The target is 4a-hydroxytetrahydrobiopterin dehydratase from [Candida] intermedia.

Target sequence: MRQSLIRATKATKLPLASIQKELDLINQNLPKPRWVVRSHESDQGSGTEIEGNYTLKTFAKTWEFLNTAAMHAQKARHHPTITTTYNRIKFTITTHDVGNQITNKDIRLAQAIESSYSTNFADIGRVAQVKRPESSLKEASKIINDLTKK

Starting minibinder sequence: QRYPRDRLEVTQTIRWERLRGRPVLRFDATVYYDDDDGRRRPVKRGTFIVATPRDMRLLGRYPRAFYYLAIDRALADGDGVDVIVIN

A model of the two together, with the target as the first chain:
């Protein structure tokens, strides 16, 4: 009974075997696994997270995909750490409320992100290295000024 | 010392955090320079915080603004944390 591990209102740390089963489902149609478990040690204890890496064809598509992921995070009220380098995105997802461990919230967010990628952003061809966009500091300043007005 | 901007690349990490109970986005950026022989080295690091009052979907509405803001702040003199309020 897979659903018996999920509580209605509170996230519960998942066993590693359950995490791997869920990631196998997310990764099942990919030539190589995208979503993987990462563990780390620090002075403040150990933690576990899931990590997914994406490369998009263009800078514009990269930010469209990032915006889609942000919408999923907002709906779920659960947010990833996002690392971007031009056309590459890394999502790192963990649940802080249970000591930086993996819960169903992490799995569901990763699934939503992966499904959006497969549906709207996946490319058949090899992603070429793209040139950085030209400087748009004036455009950025105008947008920021507009956003900060009441 | 100025770097040609077409040789600069930014890696940035975006975290959802709370600052005195208010949700914020924290951006930590490293600017890399690609020299003529293809070597890549970090030349600047910076941090800035975007404090949005109610709705974090603003990140998605103006995606280029936040990318270029990260470049601008990473290239700025100083090493402080900037706070930007968006209404």
């Amino acid at each position: 009974m897979r659903q018996s591990l999920i509580r209605a209102t509170k996230a519960t740390k998942l066993p590693l075997a359950s995490i791997q089963k869920e990631l196998d489902l997310i990764n099942q149609n990919l030539p190589k696994p995208r979503w993987v478990v990462r563990s780390h040690e620090s002075d403040q204890g150990s933690g576990t997270e899931i990590e997914g890496n994406y490369t998009l064809k263009t800078f514009a598509k990269t930010w469209e995909f990032l915006n889609t992921a942000a919408m999923h995070a907002q709906k779920a009220r659960h947010h990833p750490t996002i690392t971007t380098t031009y056309n590459r995105i890394k999502f790192t997802i963990t649940t802080h409320d249970v000591g930086n461990q993996i819960t169903n919230k992490d799995i569901r967010l990763a699934q939503a992100i992966e499904s959006s990628y497969s549906t709207n952003f996946a490319d058949i061809g090899r992603v070429a290295q793209v040139k950085r966009p030209e400087s748009s500091l004036k455009e950025a300043s105008k947008i920021i000024n507009d956003l900060t007005k009441k | 010392q100025r770097y040609p901007r077409d040789r600069l690349e930014v890696t940035q990490t975006i975290r959802w955090e709370r600052l005195r109970g208010r949700p914020v986005l924290r951006f930590d950026a490293t600017v890399y320079y690609d020299d003529d022989d293809g070597r890549r080295r970090p030349v600047k690091r910076g941090t800035f915080i975007v404090a949005t009052p109610r709705d974090m979907r603003l990140l998605g509405r103006y995606p280029r603004a936040f990318y270029y803001l990260a470049i601008d702040r990473a290239l700025a003199d100083g090493d402080g944390v900037d706070v930007i309020v968006i209404n």

All structures and binding effects described here are computed predictions, not measurements.

The R5->K + I14->V candidate shows greatly reduced predicted binding compared with the starting design, which serves as the template. In the template, binder loop residue R5 only grazes target L137, while I14, in the binder's first strand, pairs backbone to backbone with target I82. The candidate cannot be placed reliably on the target, and neither change can be blamed alone. Both are discarded.

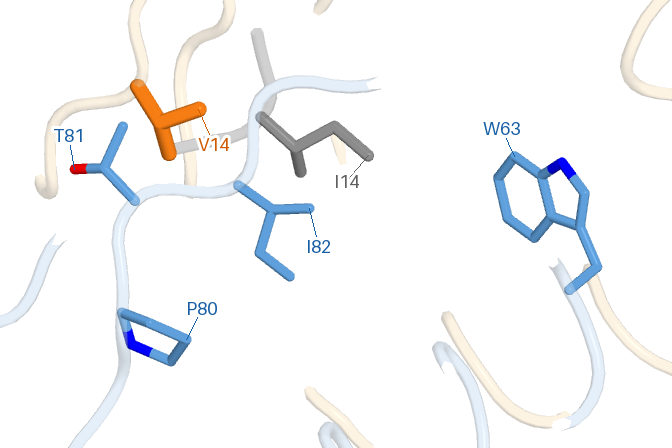
I14->V is overlaid on the template's pose, with the old side chain gray, the new one orange and target W63, P80, T81 and I82 blue. In every panel, a dashed line is a polar contact in that particular model; only those that persist from model to model count as bonds in the text.

Upon T13->I + V81->D, the complex is predicted to form far more readily. In the binder's first strand, T13 hydrogen bonds to target T83, whereas I13 only brushes target T81, I82 and T83. Binder position 81, in the fourth strand, makes no lasting contact either way. Elsewhere, binder R5, I14 and W16 gain contacts with target S135, I82 and P80, respectively. Isoleucine may steady the strand, but the credit cannot be divided between the changes. This candidate becomes the template.

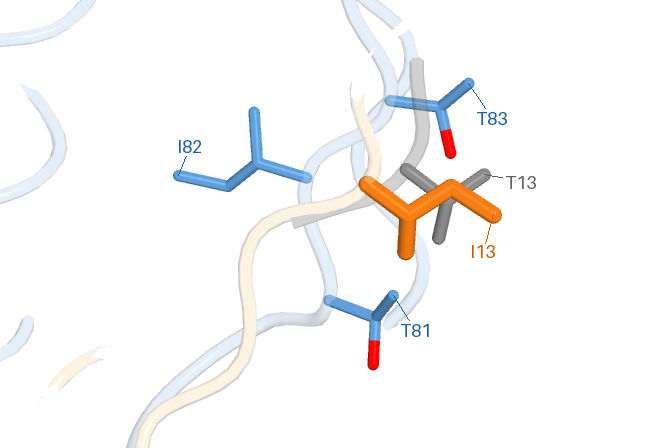
T13->I is shown beside target T81, I82 and T83.

Introducing W16->I into the binder sharply lowers its predicted affinity. The first-strand tryptophan rests against target A70, H79, P80 and I82, and with isoleucine no dependable pose emerges. A small branched side chain probably cannot span the patch that the broad indole ring covers. W16 stays.

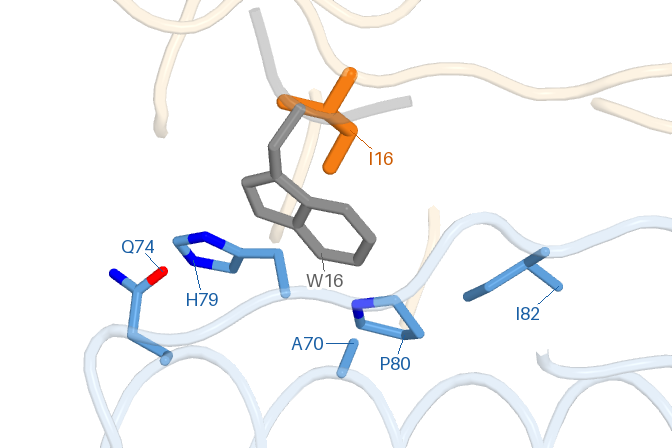
W16->I is overlaid on the template's pose near target A70, H79, P80 and I82.

The modelled interaction of the R57->L + Y68->E candidate loses much strength against the template. In the binder's helix, R57 makes a backbone hydrogen bond to target N67 and lies against M71, while binder Y68 contacts target E134, S135, E139, A140 and I143. Neither replacement holds a contact, and the binder shifts. Glutamate may be repelled by the target's nearby acidic residues, though either change could cause the loss. Neither is kept.

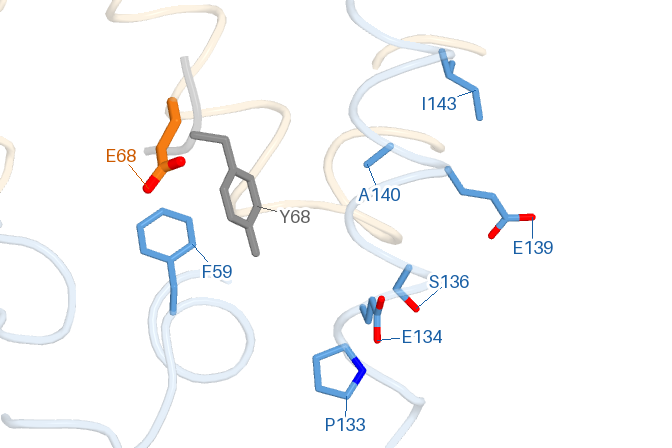
Y68->E is shown with target F59, E134, E139, A140 and I143.

Relative to the template, R5->E makes the predicted interaction far weaker. The binder's loop arginine hydrogen bonds to both the backbone and the side chain of target S135, while the candidate has no reliable placement. Glutamate reverses the charge and cannot donate hydrogen bonds from its side chain, which plausibly explains the loss. R5 is retained.

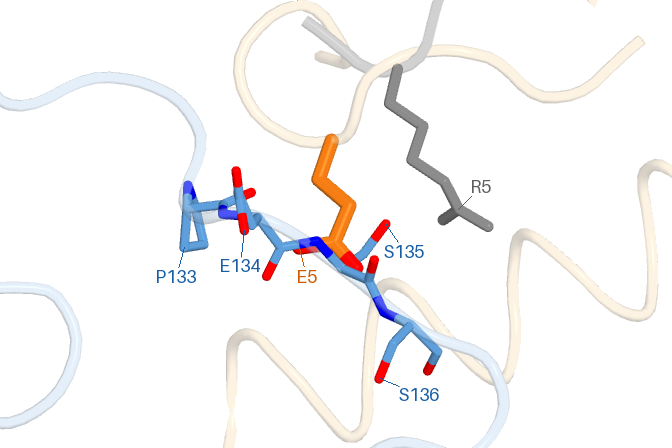
R5->E is overlaid on the template's pose beside target P133, E134, S135 and S136.

Once I71->Y is made, the binder is expected to grip the target much more loosely than the template does. Binder I71 sits in the helix against target S135. With tyrosine the model settles on no clear arrangement, perhaps because the larger ring crowds this spot or disturbs the binder's own packing. The change is dropped.

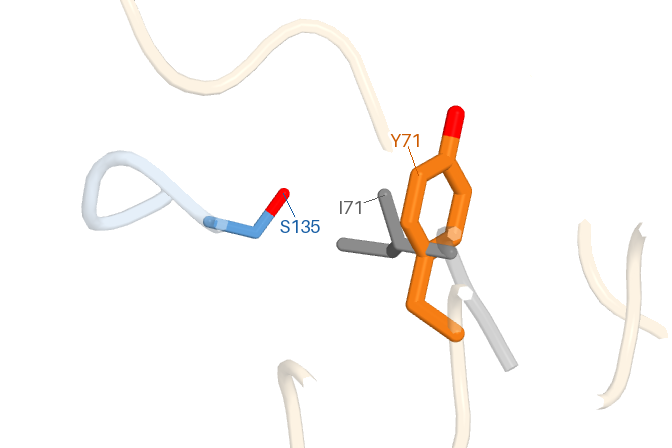
I71->Y is overlaid on the template's pose next to target S135.

The R64->Q candidate shows essentially unchanged predicted binding. In the binder's helix, R64 leans on target W63 and I143 and forms a salt bridge with E139. Glutamine keeps only the W63 contact, but binder P63, A65 and I86 gain packing against target W63, A140 and I144, respectively. The salt bridge thus appears replaceable, possibly because this packing compensates. With no clear gain, the template keeps R64.

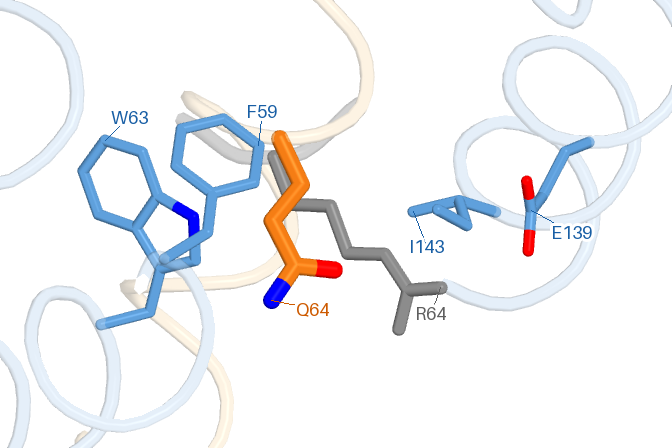
R64->Q is shown with target F59, W63, E139 and I143.

Upon L8->F, the complex is predicted to form far less readily. Binder L8, in the first strand, hydrogen bonds through its backbone to target R132, and the candidate cannot be positioned with confidence. Phenylalanine has the same backbone groups, so that contact alone does not explain the result. L8 stays.

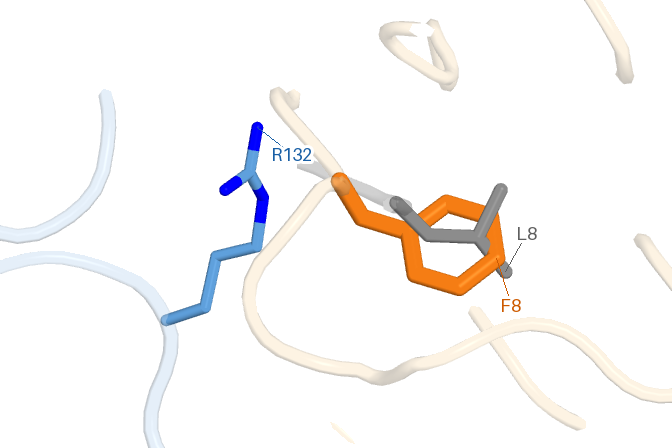
L8->F is overlaid on the template's pose near target R132.

Introducing R64->S into the binder greatly lowers its computed affinity. Serine holds none of arginine's contacts with target W63, E139 and I143. The binder shifts, and its R5, D6 and L8 lose their hydrogen bonds to target S135 and R132. Since glutamine is tolerated, this helix position may depend more on reaching target W63 than on charge. Serine is not adopted.

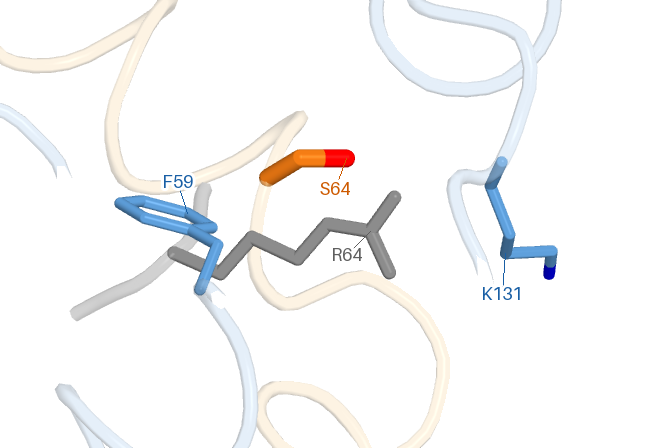
R64->S is shown near target F59 and K131, with the template overlaid on the new pose.

The modelled interaction of the R57->A candidate is far weaker than the template's. Alanine loses the backbone hydrogen bond to target N67 and the packing against M71, and binder M56, R64 and Y68 lose some packing too. Although alanine could make the same backbone bond, arginine's long side chain may help seat the helix so that it forms. R57 remains.

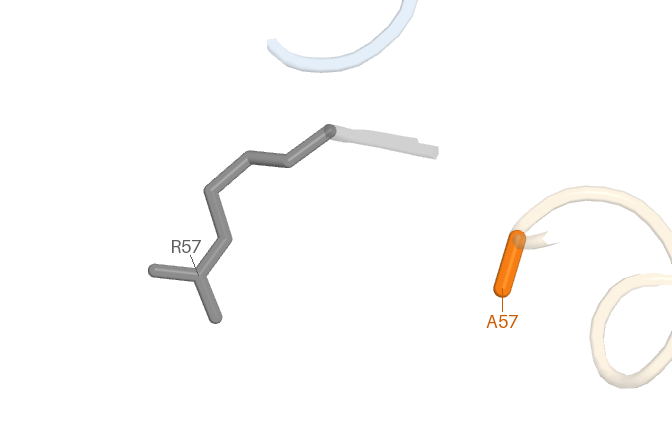
R57->A is shown with the template overlaid on the new pose.

Relative to the template, M56->Y + R64->Q makes the predicted interaction much weaker. In the binder's helix, M56 nestles against target A70, M71 and Q74. The candidate binds in another pose, where Y56 has no stable contact and Q64 meets target F59. Because R64->Q alone is neutral, suspicion falls on the tyrosine or the combination; a rigid ring may not fit where flexible methionine does. Both changes are dropped.

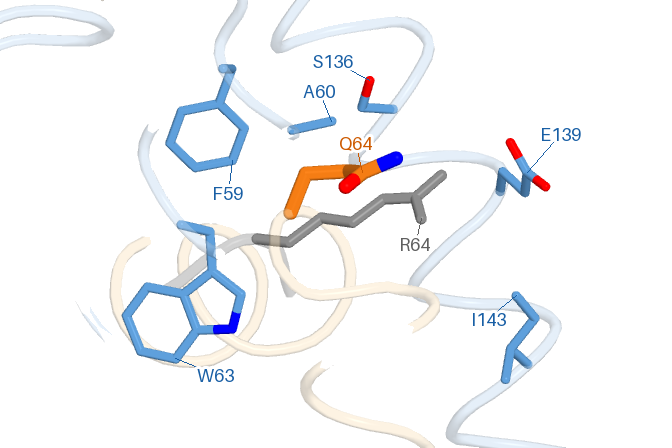
R64->Q is shown among target F59, W63, E139 and I143.

Once R64->Y + N87->G is made, the binder is expected to hold the target far more loosely. The pose changes, and binder Y64 lies against target F59 instead of W63, E139 and I143. At the binder's C-terminus, a glancing contact with target T148 gives way to one with L147. Tyrosine may suit arginine's site poorly, but its effect is not isolated. The template stands.

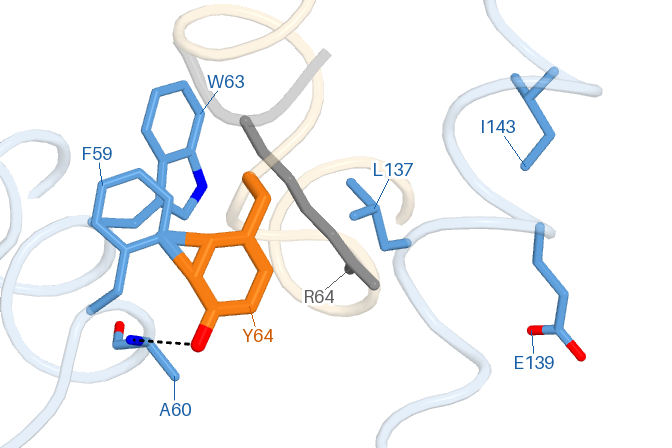
R64->Y is shown with target F59, W63, L137, E139 and I143.

The W16->Y + R57->T candidate shows greatly reduced predicted binding. In a different pose, binder Y16 leaves tryptophan's patch for target M71 and Q74, making a backbone hydrogen bond to Q74. Binder T57 loses arginine's hold on target N67 and M71. Both positions are sensitive to single changes, so either could contribute, and both revert.

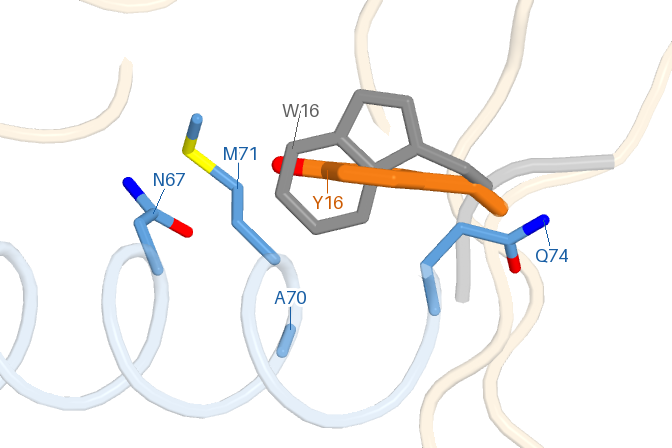
W16->Y is shown near target N67, A70, M71 and Q74, with the template overlaid on the new pose.

Upon Y67->N, the complex is predicted to form much less readily. From the binder's helix, Y67 presses against target F59 and P133, whereas asparagine finds no steady partner and the binder sits differently. A short polar amide probably cannot replace an aromatic ring against these nonpolar residues. Y67 is kept.

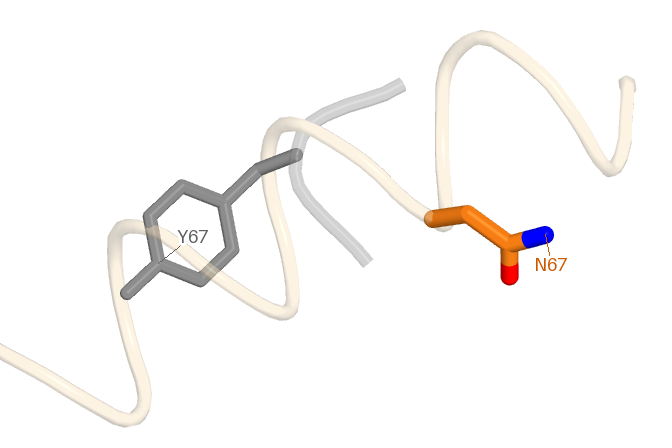
Y67->N is shown with the template overlaid on the new pose.

Introducing P63->N into the binder raises its predicted affinity. Proline, in the binder's helix, only skims target W63 and L66. Asparagine packs against L66 and hydrogen bonds to target T84, and binder I86 gains contact with target I144, although binder L59 loses its backbone bond to target N67. The amide likely suits the threonine hydroxyl, and removing proline may also ease the helix. This candidate becomes the template.

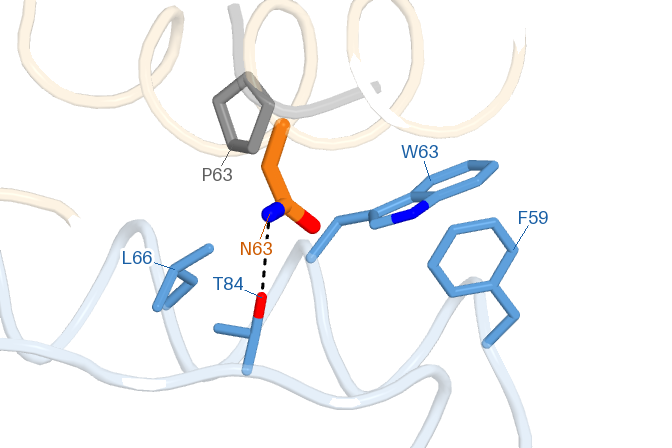
P63->N is shown with target F59, W63, L66 and T84.

The modelled interaction of the V10->I candidate loses a great deal of strength against this template. Binder V10, in the first strand, lightly touches target T84, T85 and Y86. I10 pairs backbone to backbone with T84, but in a different overall pose. The contacts do not reveal why an added methyl group costs so much. V10 stays.

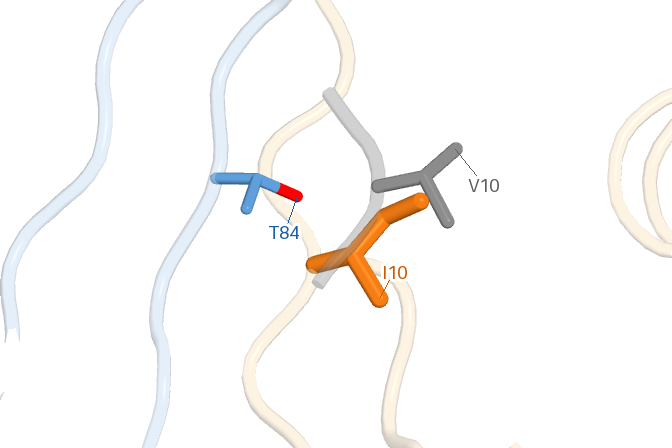
V10->I is shown beside target T84, with the template overlaid on the new pose.

Relative to the template, Y68->H makes the predicted interaction neither clearly stronger nor weaker. Binder Y68 now rests on target F59, P133 and S135, and histidine retains P133 and S135. A smaller aromatic ring seems sufficient at this helix position, but it offers no advantage and is not carried forward.

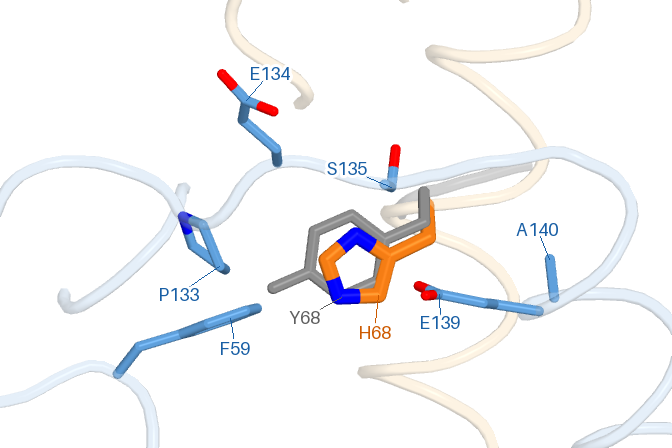
Y68->H is shown with target F59, P133, E134 and S135.

The best design overall carries T13->I + P63->N + V81->D. It is predicted to bind far better than the starting design, with a confidently modelled interface.

Final sequence: QRYPRDRLEVTQIIRWERLRGRPVLRFDATVYYDDDDGRRRPVKRGTFIVATPRDMRLLGRYNRAFYYLAIDRALADGDGDDVIVIN

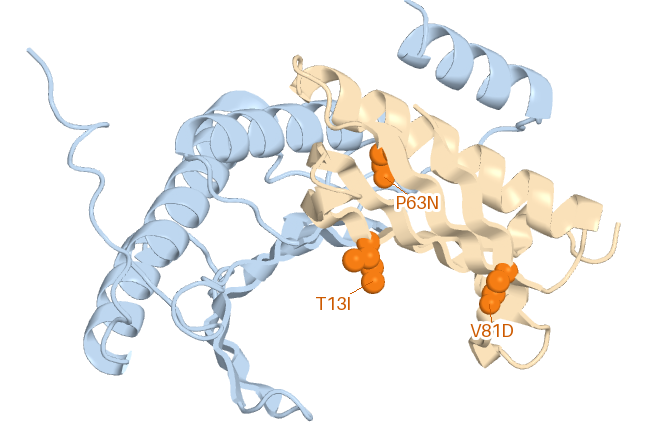
The final complex is shown with the target pale blue, the binder pale orange and the side chains that differ from the start as orange spheres.

The predictions favor a binder that pairs a strand with the target's strand and lays a helix across the neighbouring helices. Binder Q12 and I14 supply backbone bonds to target T84 and I82, while position 16 favors a broad tryptophan ring against target A70, H79, P80 and I82. Isoleucine at binder position 13 and aspartate at 81 are favored as a pair. Near the binder's N-terminus, R5 donates hydrogen bonds to target S135, and the backbones of D6 and L8 engage target R132.

Along the binder's helix, the predictions favor flexible methionine at 56, long arginine at 57 and asparagine at 63, which reaches target T84. Position 64 accepts arginine or glutamine against target W63, position 67 favors an aromatic ring against target F59, and position 68 accepts tyrosine or histidine. In the binder, the predictions argue against a negative charge at 5, smaller side chains at 16, 57 and 67, serine at 64, and added bulk at 8, 10, 71 and probably 56.